Student: A lone phenylalanine sits on a strand in this site, among helices rich in lysine. The target is a STAS-like domain-containing protein from Ruminococcus, possibly just one domain of it, and the binder is a nanobody, numbered sequentially along its chain.

Target: MNENTTNIIVKDYINKTQAITTADAEIIFKVISSIFDKSENVKLDFSDLNLVLSCFLNRAVGDLYGKYSNDFIKEHLSFSNVTDSDAIILKNVVDRAKDYYKDEDKAKERLKEAFNDD

Starting nanobody: EVQLVESGGGLVQAGGSLRLSCAASGRTFSLSDMGWFRQAPGKERTFVARIGLINDATYYADSVKGRFTISRDNAKNTVYLQMNSLKPEDTAIYYCAAAPLRSGLGEYQYWGQGTQVTVSS

Modelled complex:
């Protein structure tokens, strides 16, 4: 990962070592979104976090899959300094988010097709 | 204790294809970004490709982009390198490597023994 990559140290943006609330996750989501809207890269840095909950990650990272394509996120988002336990949670969050938003898109397409058949 | 084992190397004609496999321990595979490196005789080991644990993000050296594809099979704890349009310059020992996310970006701590790829003209 290269030039034009912003290193987001989660601890520094939420001013605490516990990433547990959706309110704090909103801060991270909005910062990532502002950088993605410029088509720039983000490295999300988990240094010195003592606790990370799935609800935080769902809002901060998972919800990005509702706003940006899977290919865009693969190209522009990376992760560093993630403990073993947090990596398991984060991967589960990302995998579920991809499935959730893919299913939502299919539901929207079925509604369009139903109306067109009429 | 062996954590990464490469296979699939061999002799192939220029323009041909090979697929390398890297079998990893479940712990190493489930916690690491995975990569391929290569070392030609008398040369330094160089980066070839990487696949990220979290979102399967792929990254390639310029010299192989468009010809090589890295992928992973989570059920088999295995990483693949599909090598197409092979050139004599691709001749090297290919190494699988793992970089646990806890140890910082790009710090490959576990290495396989290597598999030889030889591309003849």
């Amino acid at each position: 990962m290269n030039e034009n990559t912003t290193n987001i140290i989660v601890k520094d943006y939420i001013n605490k070592t516990q990433a547990i609330t959706t309110a704090d996750a909103e801060i991270i989501f909005k910062v990532i979104s502002s950088i993605f809207d410029k088509s720039e890269n983000v490295k999300l840095d988990f240094s010195d976090l003592n606790l990370v909950l799935s609800c935080f990650l769902n809002r901060a990272v998972g919800d990005l899959y509702g706003k940006y394509s899977n290919d865009f996120i693969k190209e522009h988002l990376s992760f560093s300094n993630v403990t073993d336990s947090d990596a398991i949670i984060l991967k589960n969050v990302v995998d579920r988010a991809k499935d959730y938003y893919k299913d939502e898109d299919k539901a929207k397409e079925r509604l369009k097709e139903a109306f067109n058949d009429d | 204790e062996v954590q990464l084992v490469e296979s699939g190397g061999g002799l192939v004609q220029a323009g041909g294809s090979l697929r390398l496999s890297c079998a990893a321990s479940g712990r190493t595979f489930s916690l690491s970004d995975m990569g391929w490196f290569r070392q030609a005789p008398g040369k330094e080991r160089t980066f070839v490709a990487r696949i990220g644990l979290i979102n399967d993000a792929t990254y390639y050296a310029d010299s192989v982009k468009g010809r090589f594809t890295i992928s992973r099979d989570n059920a088999k704890n295995t990483v693949y390198l599909q090598m197409n349009s092979l050139k004599p310059e691709d001749t090297a020992i290919y190494y699988c490597a793992a970089a646990p996310l806890r140890s910082g970006l790009g710090e490959y701590q576990y290495w396989g023994q290597g598999t030889q790829v030889t591309v003849s003209s």

How do they meet?

Tutor: The structures are models, and whether an edit helps, harms or leaves binding alone is computed rather than measured. In CDR1, L31 rests on target D84. In CDR2, I54 nestles among the target's F79, L90, K91 and V94. In CDR3, L101 and R102 form backbone hydrogen bonds with the target loop around V82.

Student: What happens with R102H?

Tutor: It is computed to be unfavorable, so the starting design remains the running best. Arginine forms a salt bridge with target D84, while the histidine candidate has no reliable placement. Histidine is shorter and mostly neutral, so it probably cannot sustain that pairing.

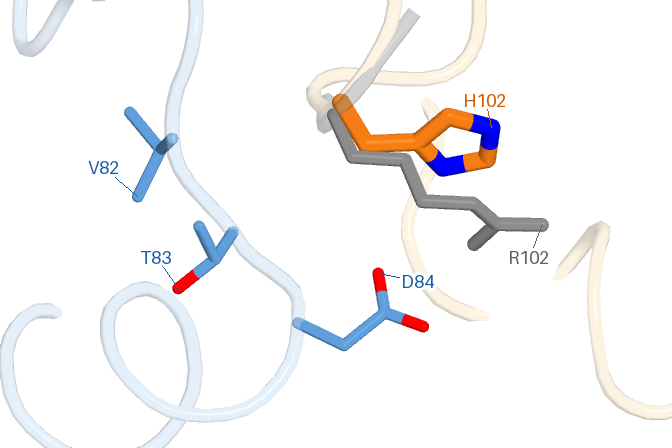
R102H near target V82, T83 and D84, with the old side chain gray, the new one orange and target residues blue. Here and below, any dashes link polar atoms that lie close in one sampled model; the text goes by what most predictions agree on, which may be fewer bonds.

Student: And I54Y, in CDR2?

Tutor: That too is computed to be unfavorable, and isoleucine stays. It fits against target F79, L90, K91 and V94, whereas tyrosine leaves the binding geometry uncertain. A large ring with a polar tip may suit this greasy patch poorly.

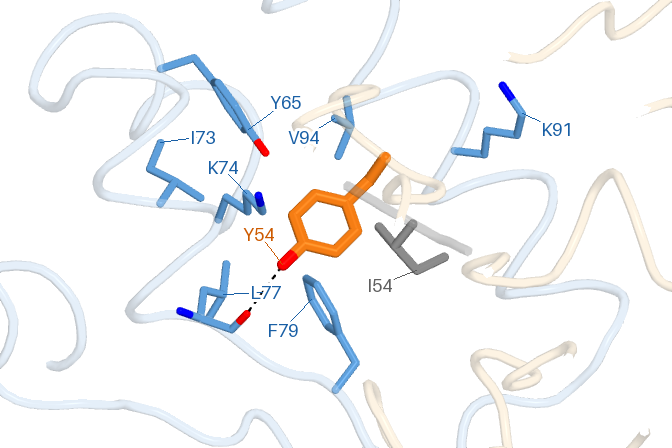
I54Y with target residues including Y65, F79, K91 and V94.

Student: What about L31I, in CDR1?

Tutor: This edit is computed to be favorable and enters the running best. Leucine touches target D84; isoleucine keeps that contact and also reaches target I88. Its different branching may bring more nonpolar surface against the helix.

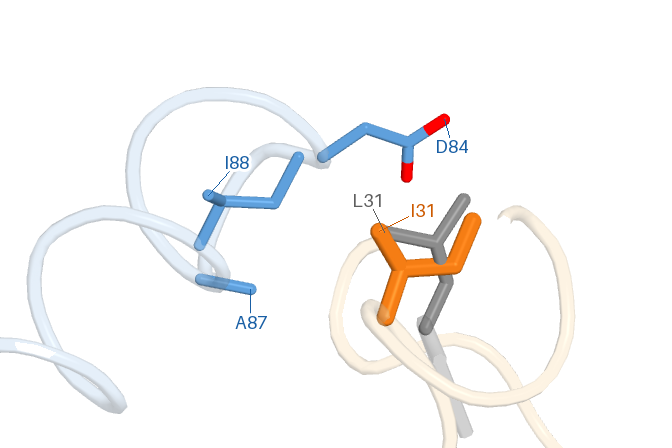
L31I beside target D84, A87 and I88.

Student: On that design, how does R102S fare?

Tutor: It is computed to be strongly unfavorable and is dropped. Arginine both lies against target D84 and pairs with its charge. Small, neutral serine seems unable to replace it, and no dependable complex emerges.

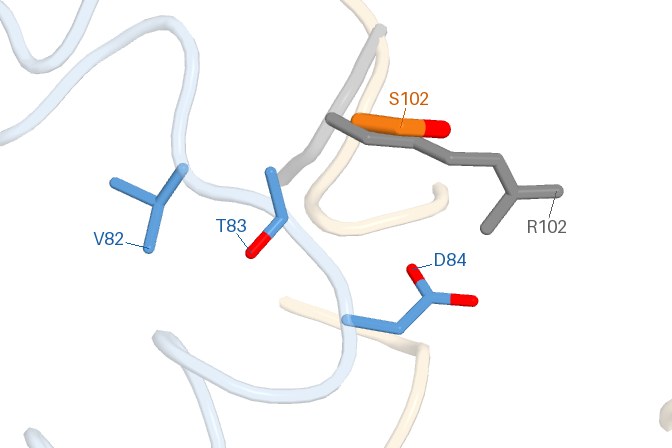
R102S laid onto the earlier design's pose, near target V82, T83 and D84.

Student: What does I54Q do?

Tutor: Glutamine is computed to be very unfavorable, leaving the running best unchanged. Isoleucine's fit around target F79 gives way to an uncertain arrangement. Burying an amide there would probably cost it hydrogen bonds to water without supplying replacements.

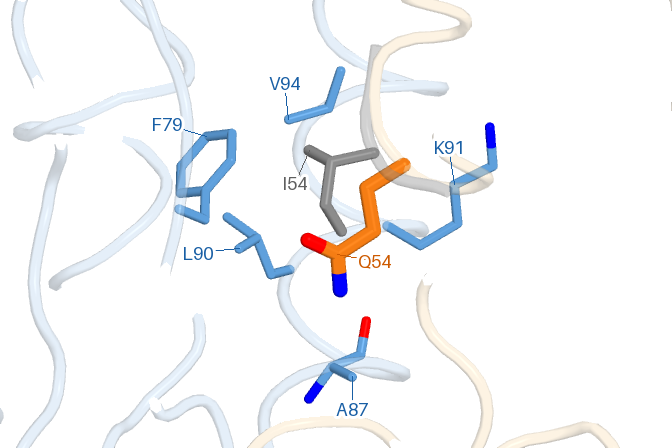
I54Q overlaid on the earlier pose, with target F79, L90, K91 and V94.

Student: And next door, N55T?

Tutor: The swap is computed to be unfavorable by a wide margin and is set aside. Asparagine touches target K74 and hydrogen bonds to the backbone of target L77. The threonine candidate cannot be placed reliably, perhaps because nothing in this design makes up for that bond.

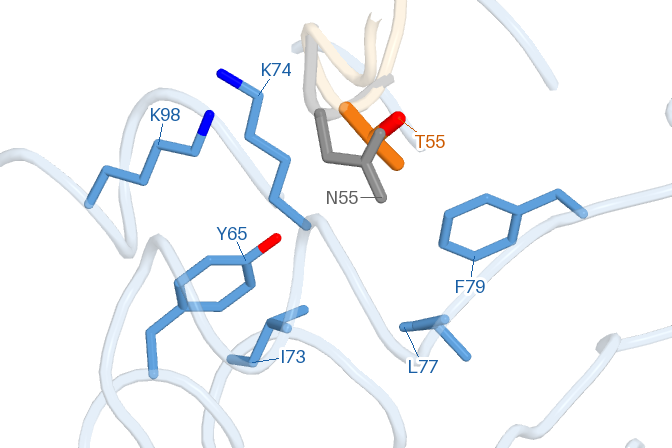
N55T on the earlier pose, near target K74, L77 and K98.

Student: Suppose L53K, L101I and S103G come together.

Tutor: The combination is computed to be strongly unfavorable, and none is kept. Beforehand, binder L53 bonds through its backbone to target K91, L101 packs and pairs backbones with target V82, and S103 grazes target N81. Afterward the placement is unclear. The new lysine might repel K91, or glycine might loosen CDR3, but no single edit can be blamed.

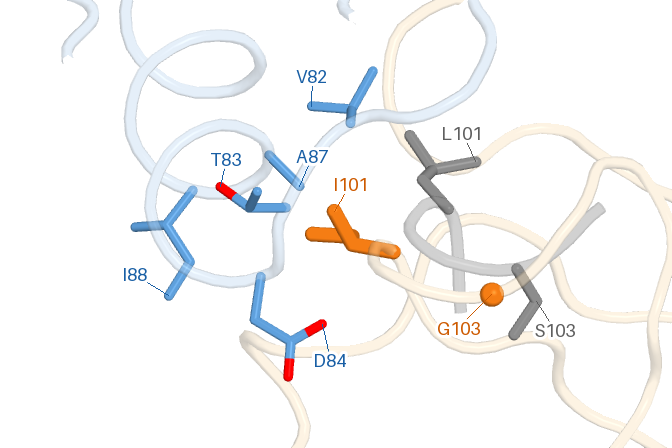
L101I and S103G on the earlier pose, with target V82, D84, A87 and I88.

Student: What about T28I, I31Y and N55T together?

Tutor: This candidate is computed to be favorable, and all three edits join the running best. Binder position 28 has no lasting contact before or after. Y31 keeps target D84 but gives up I88. T55 still touches target K74, and the bond to target L77 is replaced by one from its own backbone to target K98. Meanwhile the binder's unedited D56 gains salt bridges with target K91 and K98. Those may explain why threonine is tolerated here despite its cost alone, though the credit belongs to the set.

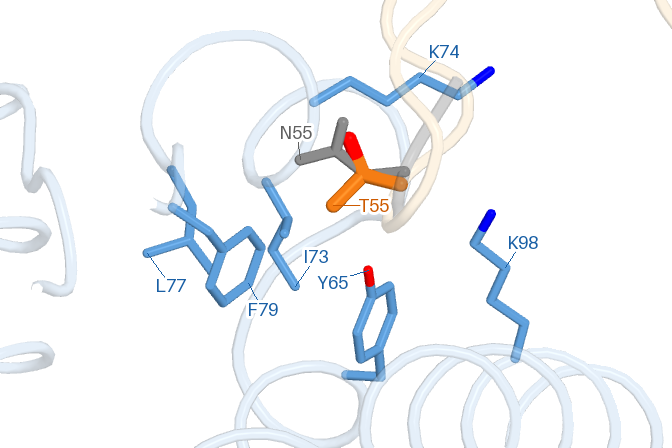
N55T with target K74, L77, F79 and K98.

Student: From there, what does R102Y give?

Tutor: Tyrosine is computed to be highly unfavorable, so arginine remains. The salt bridge to target D84 is no longer possible, and the model settles on no clear complex. Bulk apparently cannot substitute for charge.

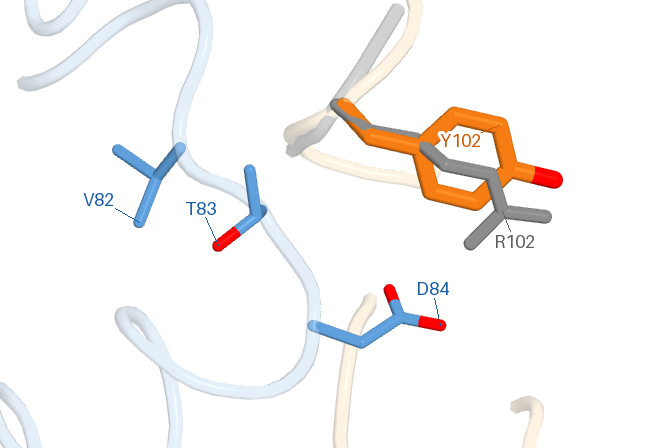
R102Y beside target V82, T83 and D84.

Student: How about I54N?

Tutor: It is computed to be strongly unfavorable and is discarded. Where isoleucine covers target F79, L90 and V94, asparagine yields no trustworthy fit. As with glutamine, a polar amide is probably mismatched to this surface.

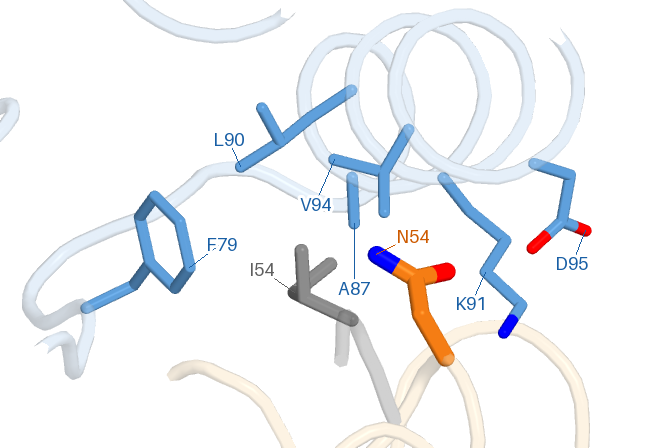
I54N on the earlier pose, among target F79, L90, K91 and V94.

Student: And A99G, in CDR3?

Tutor: Glycine is computed to be favorable, giving a new running best. Neither residue makes steady contact with the target, so contacts do not explain the gain. Extra backbone freedom might help the loop settle.

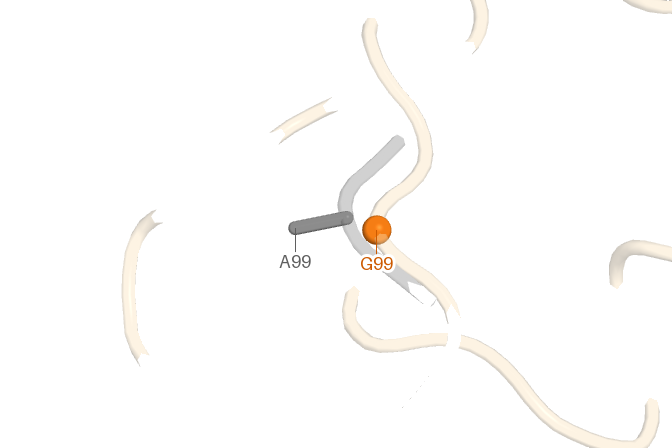
A99G, with no target residue close enough to be drawn.

Student: What follows from L101Y?

Tutor: That edit is computed to be very unfavorable, and leucine is retained. Leucine leans on target V82 while its backbone bonds to those of target N81 and V82. With tyrosine the docking is doubtful; the larger ring may prevent such a close approach.

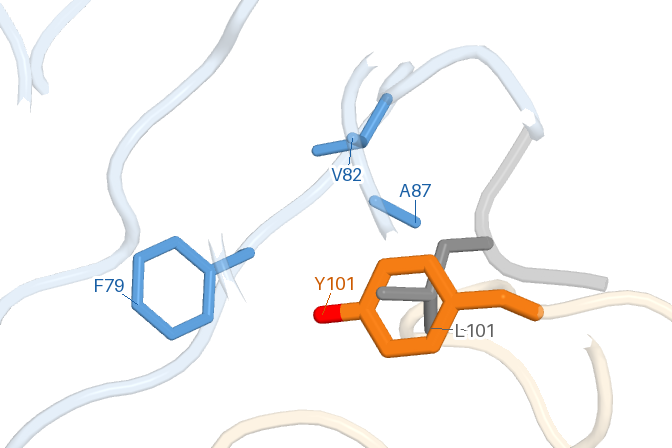
L101Y near target F79, V82 and A87.

Student: Take T55I, D56Q and R102N as one candidate.

Tutor: Together they are computed to be strongly unfavorable, and the running best stands. In it, T55 touches target K74, D56 pairs with target K91 and K98, and R102 pairs with target D84. The candidate lacks both charges and has no convincing placement. Lost salt bridges are a plausible cause, but the edits cannot be separated.

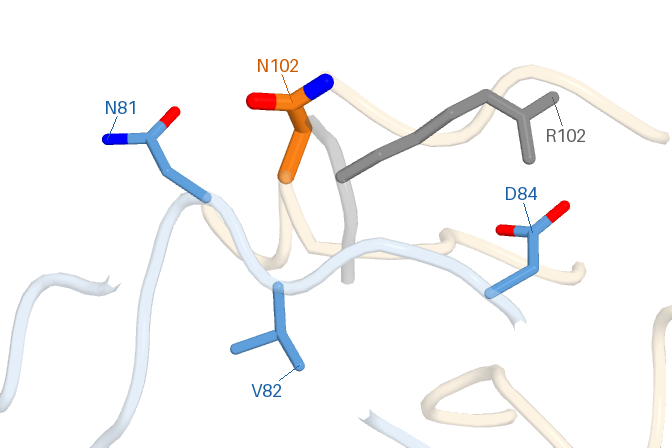
R102N on the earlier pose, with target N81, V82 and D84.

Student: And Y31R with T55S and R102Y?

Tutor: This trio is computed to be highly unfavorable and is not adopted. Binder Y31 and R102 normally meet target D84, and T55 meets target K74; the new contacts cannot be read with confidence. R102Y is already costly alone, and an arginine in CDR1 evidently does not rescue this combination.

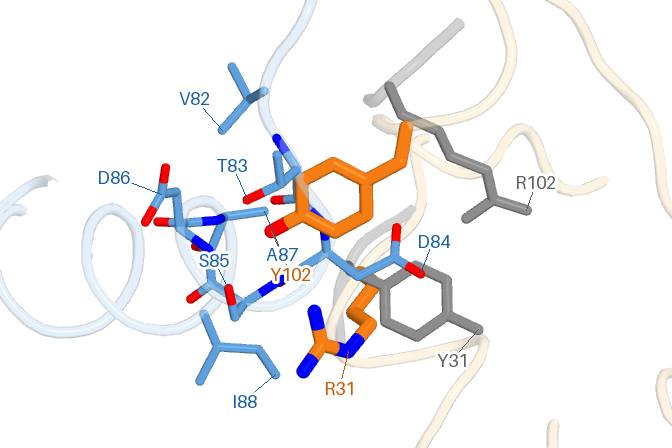
R102Y and Y31R on the earlier pose, along target V82 through I88.

Student: What does L53Y do in CDR2?

Tutor: It is computed to be unfavorable by a large margin, so leucine stays. Leucine lies against target K91 and bonds to it through the backbone. Tyrosine touches target A87 and K91, and binder I54 also reaches A87, but that hydrogen bond disappears. Binder S30 also loses target I88, and T55 loses target K74. The ring may be shifting the loops out of position.

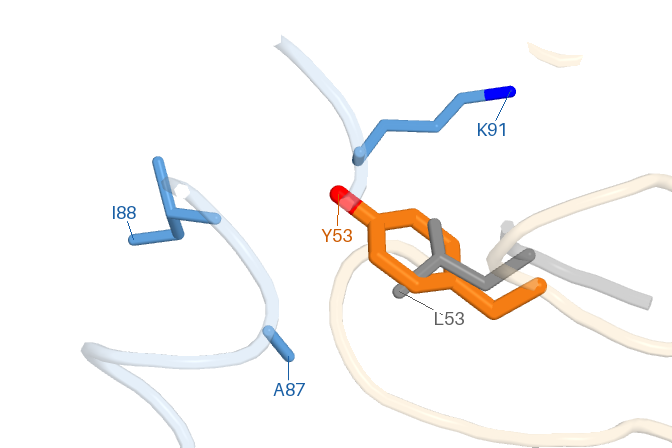
L53Y beside target A87, I88 and K91.

Student: And L53M?

Tutor: Methionine is also computed to be strongly unfavorable and is left out. It preserves both interactions with target K91 and adds target A87, yet binder T55 again loses target K74. Both longer side chains may displace CDR2, although the contacts hardly account for so large a penalty.

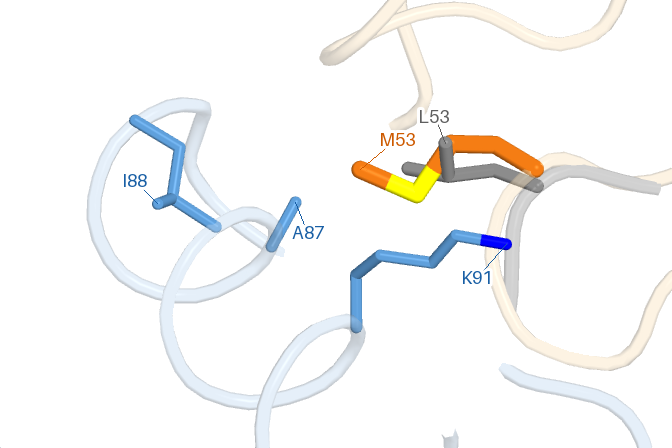
L53M beside target A87, I88 and K91.

Student: Which design is best overall?

Tutor: The one carrying T28I, L31Y, N55T and A99G. It is computed to be far more favorable than the start, with a confidently predicted interface.

Final nanobody: EVQLVESGGGLVQAGGSLRLSCAASGRIFSYSDMGWFRQAPGKERTFVARIGLITDATYYADSVKGRFTISRDNAKNTVYLQMNSLKPEDTAIYYCAAGPLRSGLGEYQYWGQGTQVTVSS

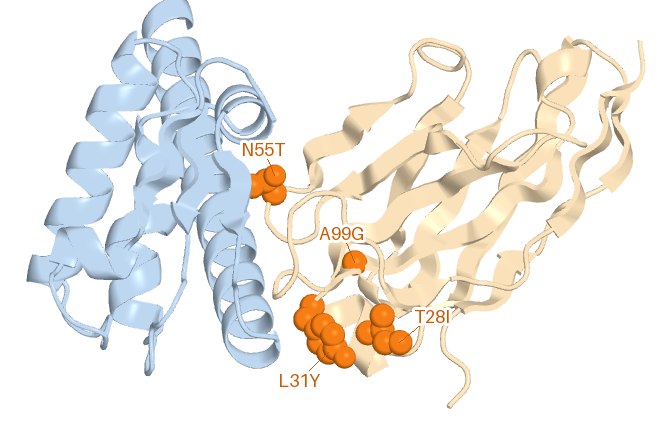
The whole final complex, with the target pale blue, the binder pale orange and side chains that differ from the start as orange spheres.

Student: So what does this target want from a binder?

Tutor: The predictions favor a compact hydrophobic side chain, isoleucine, at binder position 54, against target F79, L90, K91 and V94. In CDR3 they favor leucine at 101, with its backbone paired to the target's N81 and V82, and a long, positive arginine at 102 for target D84. The best model also sets the binder's acidic D56 against target K91 and K98, and keeps leucine at 53. Binder Y31 on target D84 and T55 on target K74 are supported only as a set with I28, while glycine at 99 appears to help indirectly.

They argue against amides or tyrosine at 54, tyrosine at 101, giving up the charge at 102, and longer side chains at 53, even when those add a contact.